Researcher: The target is the pilus assembly protein PilZ from Desulfuromonas sp., possibly a single domain of it.

Target sequence: MRGSIYKAMTEKRTGQDKRVNIKLTVNFGTRDISNLGFTEDISASGIFLKTARVYPVGTNLKIEITTDDGEIIRILGYVHWSKEVPPNLVWTVNDAGMGIQIIRFVCGQDIYFRLLKE

Starting minibinder: MSIERRIERLERRADEAYERRGNEQVAAQAYAFLYIVREFLDDPLMRRAFRRSHRSLERAIERLDQAAISRLARRFQRIWPRAQRRKRRRR

Computed backbone of the complex, before any changes:
């Protein structure tokens, strides 16, 4: 039994999706962007969004990131995973929030990729 | 009142928004804001900005006003970027 379980558990998706730990203000939603959150980390394909307000997996979201210099990045993404916790626990539960897969950049793609080089 | 006690008061208002009034979004926004305040509290500009804003933040939470909280966070975004960069460079 151990061998077959180990084989299945070691089958993995290999990725080069390096994450940058950076906290930036995010406004997001399905139609309006009235919800507030912050990035915990970002990568070329995804955003870890720290927030107590989560949406079901597969939901498309409008995402607006404001950089340290006040520049705006607008992204269409979808919810890849979510973990909802009470609001007072979001910042202590390591994986609370949403993992966002980037579908496309509406604007600010060059700005976003500059953040990844830092 | 100390800055720490002011933060604790705002956390109680966020708890009330969640527990008694059922507004998870306002509570989440308030805790997100206060997390950033705590992260950069050692910066004098952040302390000054928080002292000027904490009553407005409390009122926004009490009114369940998400837009007001977002506007306050955007104003703080203009102040704390230098503090964030200084922290990262010193490490």
């Amino acid at each position: 039994m151990r061998g077959s379980i180990y084989k299945a558990m070691t089958e993995k998706r290999t990725g080069q999706d390096k994450r940058v730990n950076i906290k930036l203000t995010v406004n997001f939603g399905t139609r309006d962007i009235s919800n507030l959150g912050f990035t915990e980390d970002i990568s070329a394909s995804g955003i870890f969004l720290k927030t107590a307000r989560v949406y079901p997996v597969g939901t498309n979201l409008k995402i607006e990131i404001t950089t340290d210099d006040g520049e705006i990045i607008r992204i269409l993404g979808y919810v890849h995973w979510s973990k909802e916790v009470p609001p007072n626990l979001v910042w202590t539960v390591n994986d609370a929030g949403m993992g966002i897969q980037i579908i496309r950049f509406v604007c600010g793609q060059d700005i976003y990729f500059r953040l990844l080089k830092e | 009142m100390s800055i720490e006690r002011r933060i604790e008061r705002l956390e109680r208002r966020a708890d009330e928004a969640y527990e008694r009034r059922g507004n998870e979004q306002v509570a989440a926004q308030a805790y997100a804001f206060l997390y950033i305040v705590r992260e950069f509290l050692d910066d004098p500009l952040m302390r000054r900005a928080f002292r000027r804003s904490h009553r407005s933040l409390e009122r926004a939470i009490e009114r369940l006003d998400q837009a007001a909280i977002s506007r306050l966070a955007r104003r703080f975004q203009r102040i704390w970027p230098r503090a964030q960069r200084r922290k990262r460079r010193r490490r």

Modeller: Every structure and outcome here is a computed prediction, not a measurement.

Researcher: What does A32V do in the binder's second helix?

Modeller: The starting design has no reliable placement on the target, so Ala32 has no assignable partners. The variant is less likely to bind, by the model. It cannot be placed either, which leaves the cause unclear, and the starting design remains the baseline.

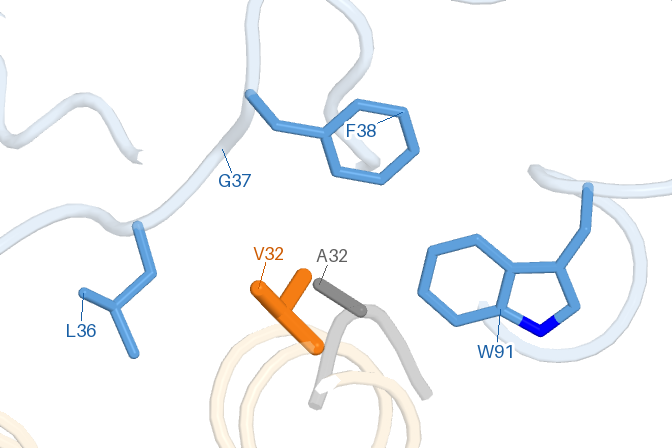
A32V with target Leu36, Gly37, Phe38 and Trp91; close-ups show the old side chain in gray, the new one in orange and target residues in blue. Only one of the repeated predictions is pictured each time, with dashes for its possible hydrogen bonds; some don't hold up in repeat predictions, and the text doesn't count them.

Researcher: And D15L, in the first helix?

Modeller: Binder Asp15's contacts are likewise uncertain. Predicted binding stays about the same, and exchanging this charge for a hydrophobic group does not settle the docking.

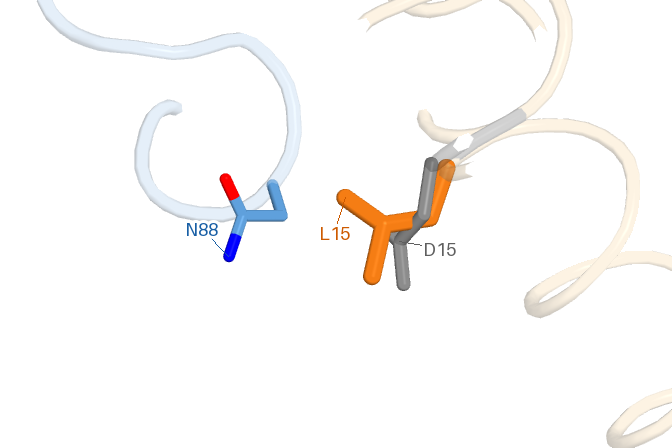
D15L beside target Asn88.

Researcher: What about A32H/Q66D/Q77F/Q84L?

Modeller: This replaces binder Ala32 and three fourth-helix glutamines, none with defined partners. The modelled interaction gets weaker. With the complex still unresolved, no single change can be blamed.

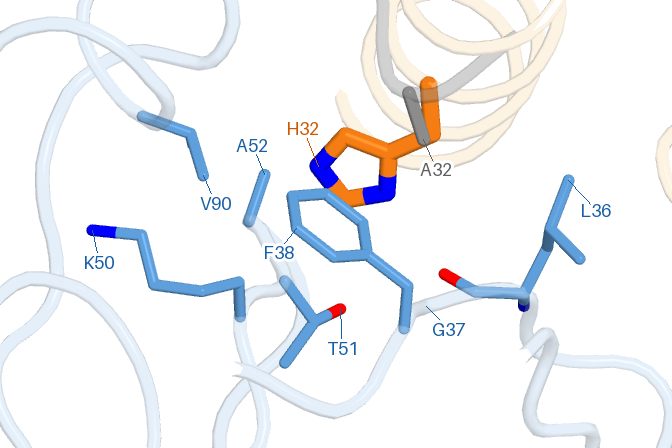
A32H among target Leu36, Gly37, Phe38, Lys50, Thr51, Ala52 and Val90.

Researcher: How does E24Q/Q25L/A27Y/Y35I fare?

Modeller: All four sit in the second helix, whose contacts are undetermined. Together they are expected to reduce affinity, and no dependable structure emerges to explain why.

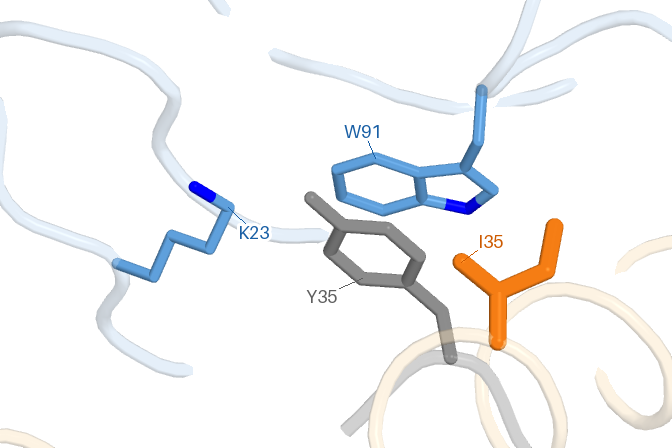
Y35I with target Lys23 and Trp91.

Researcher: Does Y31F matter?

Modeller: It removes the hydroxyl from binder Tyr31, on the same unplaced helix, while keeping the ring. The prediction hardly moves. Without a trustworthy complex, that says little about the hydroxyl's role.

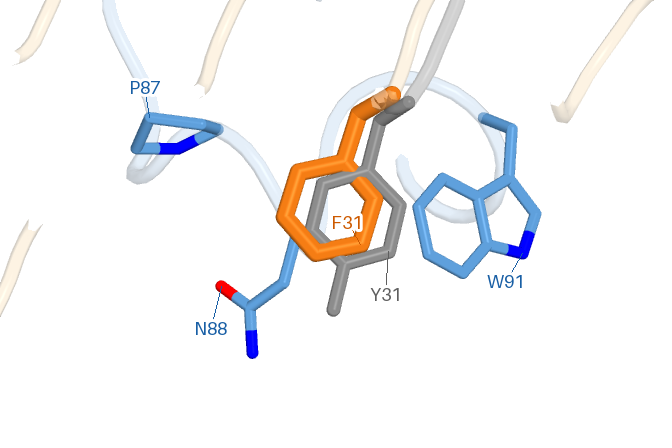
Y31F with target Pro87, Asn88 and Trp91.

Researcher: And Y35N, a turn further along?

Modeller: Binder Tyr35, also without known partners, gives way to a small amide. The variant is about as likely to bind, by the model, and its orientation remains uncertain.

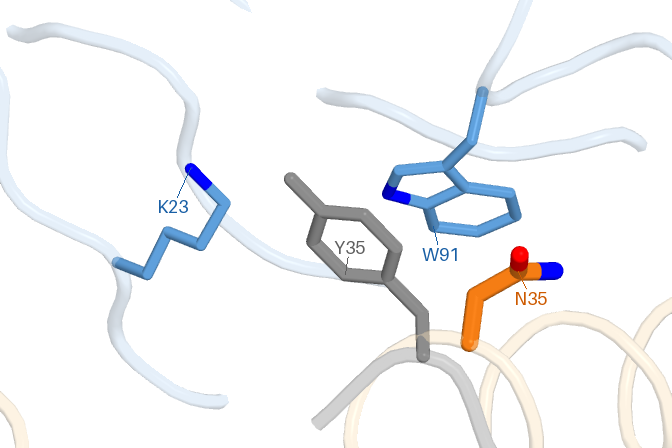
Y35N with target Lys23 and Trp91.

Researcher: What happens with E24D?

Modeller: This shortens binder Glu24, early in the second helix and with no established contacts, but preserves its charge. Expected affinity is essentially unchanged. The aspartate only grazes target Pro87, and the starting design is still the baseline.

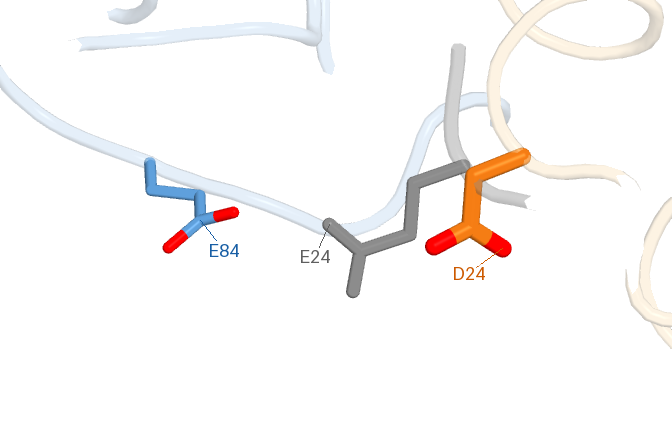
E24D with target Glu84.

Researcher: What about shortening another side chain on that helix, with Q29N?

Modeller: Binder Gln29, whose partners are undefined, loses one methylene. The variant is predicted to bind far more tightly and becomes the baseline. The new Asn29 hydrogen-bonds to the backbone of target Ser34 and Leu36 and rests against target Asn35 and Leu36. The shorter, less flexible amide probably sits at a suitable distance to meet this backbone, where a loop enters a strand, and so anchors the helix.

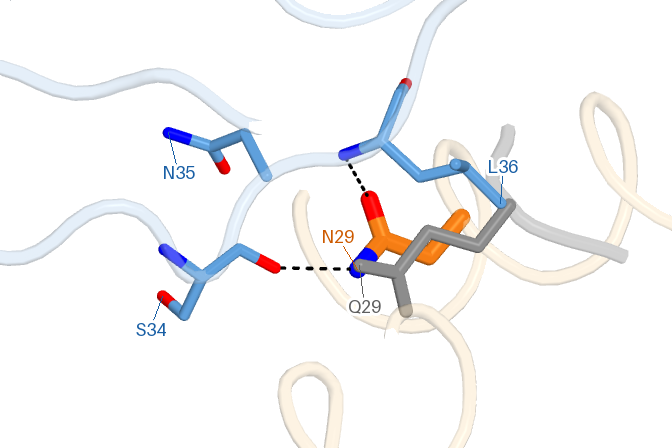
Q29N with target Ser34, Asn35 and Leu36.

Researcher: With that carried forward, what does Y35E do?

Modeller: Binder Tyr35 lies against target Lys23 and Trp91. Replacing it is expected to reduce affinity, so tyrosine stays. Glutamate retains only the Trp91 contact. Also lost are binder Tyr31's backbone hydrogen bond to target Trp91, binder Gln66's packing with target Ser34, and binder Arg74's salt bridge to target Glu64. In this setting, removing the ring seems to loosen the wider interface.

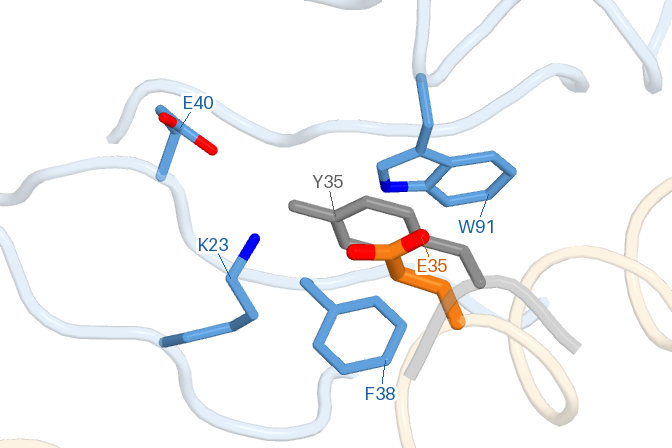
Y35E with target Lys23, Phe38, Glu40 and Trp91.

Researcher: And I36L next door?

Modeller: Binder Ile36 touches target Lys23 and Phe38. With leucine, the modelled interaction gets weaker. Both contacts survive, and binder Gln84 gains a hydrogen bond to the backbone of target Asn21, but binder Ala28 and Tyr35 separate from target Ala52 and Lys23, respectively. Moving the side chain's branch may alter how the helix sits.

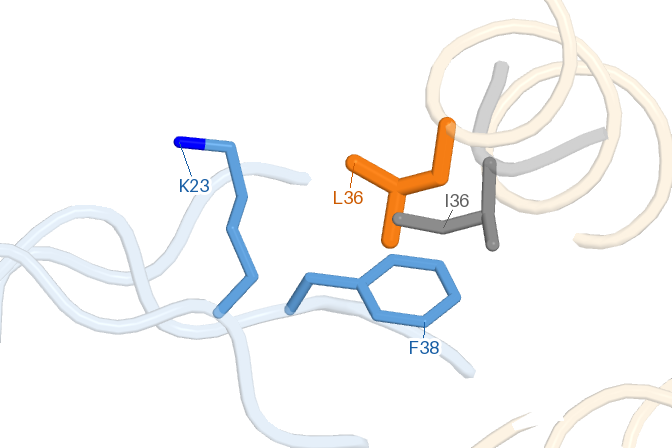
I36L with target Lys23 and Phe38.

Researcher: How does E24L compare with the baseline?

Modeller: Binder Glu24 sits close to another negative charge, target Glu84. This variant is more likely to bind, by the model, so E24L joins Q29N in the baseline. Leucine nestles against target Ala52, Arg53 and Pro87, and binder Gln25 also reaches that arginine, although binder Tyr31 loses its backbone bond to target Trp91. The gain plausibly combines relief of repulsion with nonpolar packing, whereas aspartate keeps the charge.

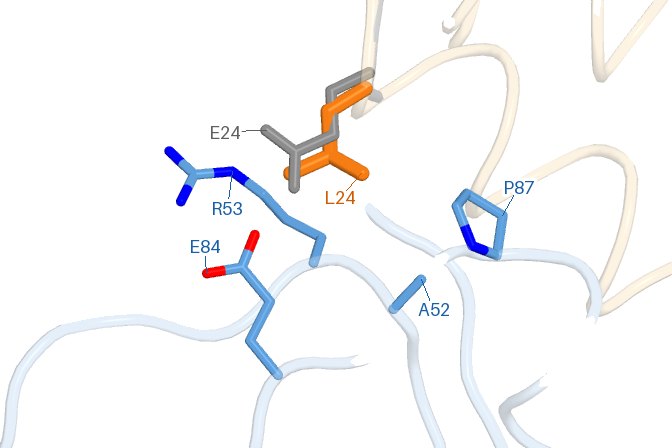
E24L with target Ala52, Arg53, Glu84 and Pro87.

Researcher: What does Y31S do?

Modeller: Binder Tyr31 leans on target Pro87 and Asn88, in a short helical stretch. The serine variant is predicted to bind far more weakly. Serine hydrogen-bonds to target Trp91 and the backbone of target Pro87, while binder Asp15 picks up contact with target Asn88. These additions apparently cannot replace the ring's broad packing surface; aromatic rings often pair well with proline.

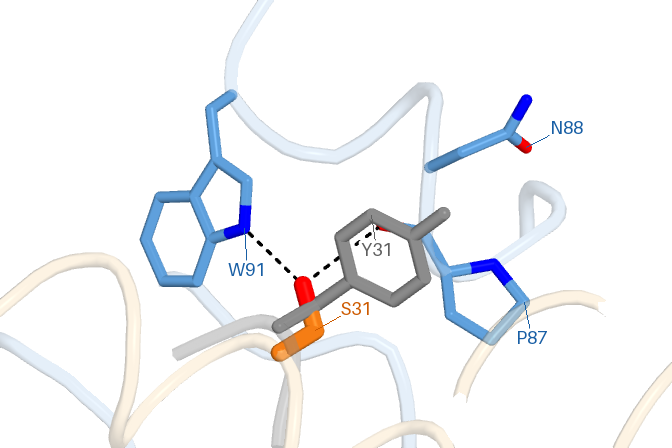
Y31S with target Pro87, Asn88 and Trp91.

Researcher: And the combination A27P/Y31V/A32I/R85E?

Modeller: Binder Ala27 touches target Pro87, Tyr31 covers target Pro87 and Asn88, and Ala32 fits against target Leu36, Phe38 and Trp91. In the binder's fourth helix, Arg85 forms a salt bridge with target Asp68. The modelled interaction gets much weaker.

The binder shifts. Its Pro27 and Glu85 make no lasting contact, its Val31 keeps only target Pro87, and its Ile32 meets target Leu36, Gly37 and Thr51. New hydrogen bonds form elsewhere, but binder Leu24 leaves target Arg53 and Pro87. Proline may distort the helix and isoleucine may crowd the interface, though their effects cannot be separated from the other changes.

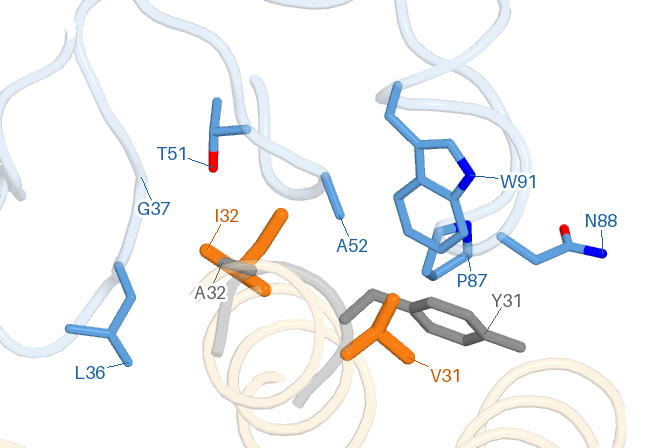
A32I and Y31V with target Leu36, Gly37, Thr51, Ala52, Pro87, Asn88 and Trp91.

Researcher: What does D15L do on the current baseline?

Modeller: Binder Asp15 only brushes target Asn88. Predicted affinity is about level, so the change is not kept. Leucine does settle against that asparagine, but nonpolar contact with a polar residue probably offers little.

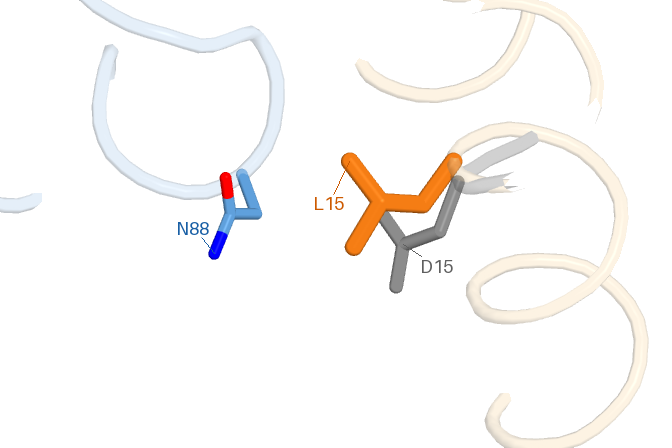
D15L with target Asn88.

Researcher: How about N29T?

Modeller: Binder Asn29 holds the backbone of target Ser34 and Leu36. Threonine is expected to reduce affinity sharply. It merely skims target Ser34, Asn35 and Leu36, without those hydrogen bonds, and binder Ala73 loses touch with target Leu36. Being small and polar seems insufficient here without asparagine's reach and its paired donor and acceptor.

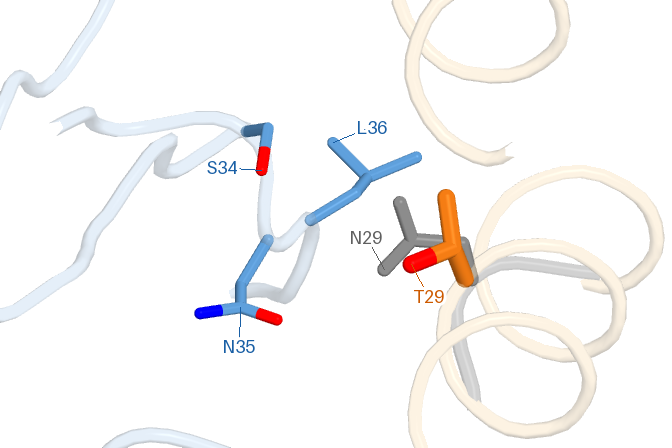
N29T with target Ser34, Asn35 and Leu36.

Researcher: What happens with Y31I?

Modeller: Binder Tyr31 again starts against target Pro87 and Asn88. The variant is less likely to bind, by the model. Isoleucine keeps the proline contact but misses the asparagine, and binder Ala32 loses target Trp91, although binder Trp80 gains target Thr25. The penalty is smaller than with serine, suggesting that hydrophobic bulk partly substitutes for the ring.

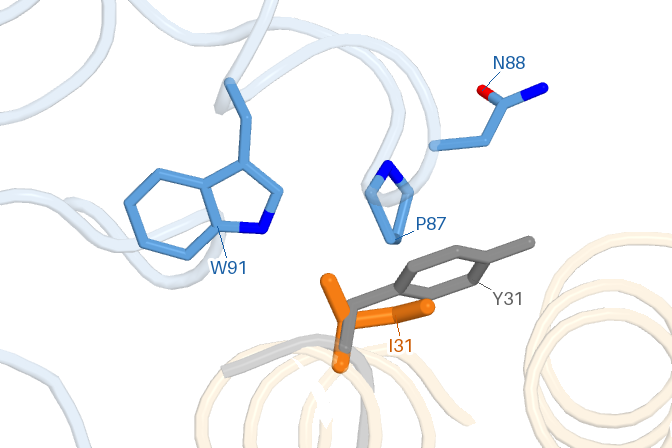
Y31I with target Pro87, Asn88 and Trp91.

Researcher: And L24G/N29F/Y35N/A73P?

Modeller: On the binder, Leu24 contacts target Ala52, Arg53 and Pro87; Asn29 bonds to the target backbone; Tyr35 meets target Lys23 and Trp91; and fourth-helix Ala73 touches target Leu36. This variant is predicted to bind far more weakly and can no longer be placed reliably. Losing the amide anchor could contribute, as could reduced packing and putting glycine and proline into helices, but no cause is isolated.

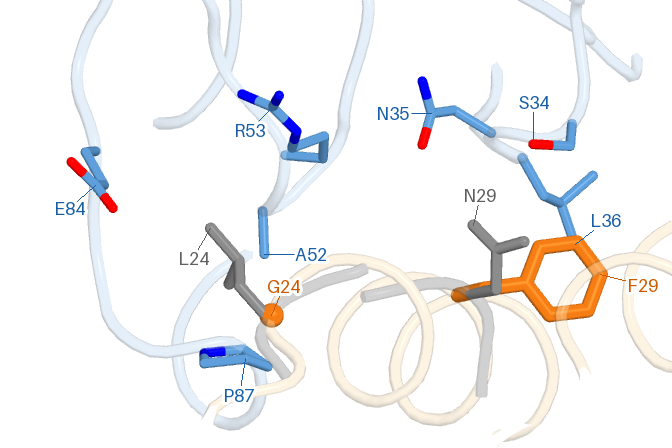
N29F and L24G, with the variant laid onto the baseline's pose, beside target Ser34, Asn35, Leu36, Ala52, Arg53, Glu84 and Pro87.

Researcher: What does R85I do?

Modeller: Binder Arg85 pairs with the opposite charge of target Asp68. The modelled interaction holds roughly steady, and the baseline keeps arginine. Isoleucine scarcely reaches target Asp68 and Asp69, so this particular salt bridge appears dispensable.

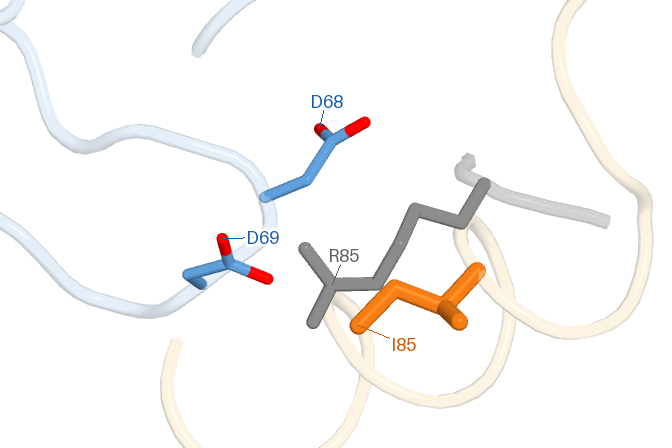
R85I beside target Asp68 and Asp69, with the old binder laid onto the new pose.

Researcher: How does D15L/Y35E/S70M/R82Y fare?

Modeller: Binder Asp15 grazes target Asn88, and Tyr35 rests on target Lys23 and Trp91. In the binder's fourth helix, Ser70 hydrogen-bonds to the backbone of target Ser34, while Arg82 has no consistent partner. The variant is far more likely to bind, by the model, and becomes the baseline.

Binder Leu15 lies against target Asn88. The new Glu35 contacts target Lys23, Phe38 and Trp91, forming a salt bridge with the lysine. Binder Met70 spans target Ser34 and Leu36, while Tyr82 finds no stable partner. Elsewhere, binder Gln25 trades target Arg53 for hydrogen bonds to target Ser34 and Asn35, binder Ile36 gains target Thr25, and binder Asn29 and Ala32 shed some packing.

Methionine packing and the salt bridge may both help, but neither can take the credit. D15L alone is neutral and Y35E alone is unfavorable on an earlier baseline, so context probably matters.

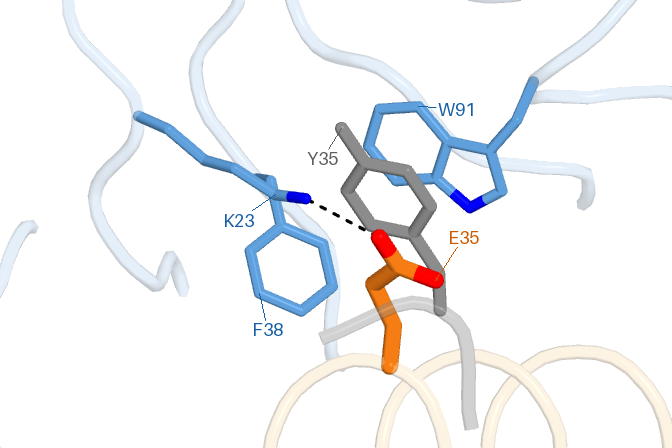
Y35E with target Lys23, Phe38 and Trp91.

Researcher: Which design comes out best overall?

Modeller: That one, carrying D15L/E24L/Q29N/Y35E/S70M/R82Y. It has a confidently modelled interface and is predicted to bind far more tightly than the start.

Final sequence: MSIERRIERLERRALEAYERRGNLQVAANAYAFLEIVREFLDDPLMRRAFRRSHRSLERAIERLDQAAIMRLARRFQRIWPYAQRRKRRRR

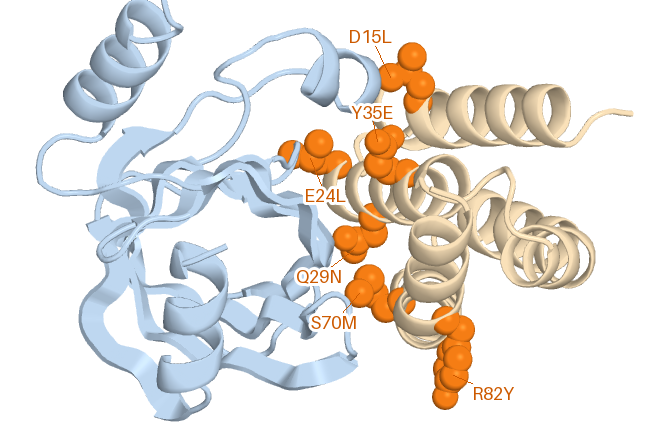
The whole final complex, with the target in pale blue, the binder in pale orange and side chains that differ from the start as orange spheres.

Researcher: What does this target want from a binder?

Modeller: The predictions most clearly favor three features on the binder's second helix: asparagine at 29 to bond with the backbone of target Ser34 and Leu36, leucine at 24 against target Ala52, Arg53 and Pro87, and an aromatic ring at 31 over target Pro87 and Asn88. They also favor isoleucine over leucine at 36 and, less certainly, a small alanine at 32.

Other contacts have support only as part of the whole. Binder Glu35 and Glu39 pair with target Lys23. Along the binder's fourth helix, Met70 covers target Leu36, Arg74 pairs with target Glu64, Gln77 bonds to target Thr25 and Asn27, Trp80 meets target Phe38, and Gln84 and Arg88 engage the target's acidic loop around Asp68.

The predictions disfavor a negative charge near target Glu84, replacing binder Asn29, and removing the ring at binder position 31. They favor glutamate at binder position 35 only alongside other changes, and the combined variants suggest caution with proline or glycine in the contacting helices.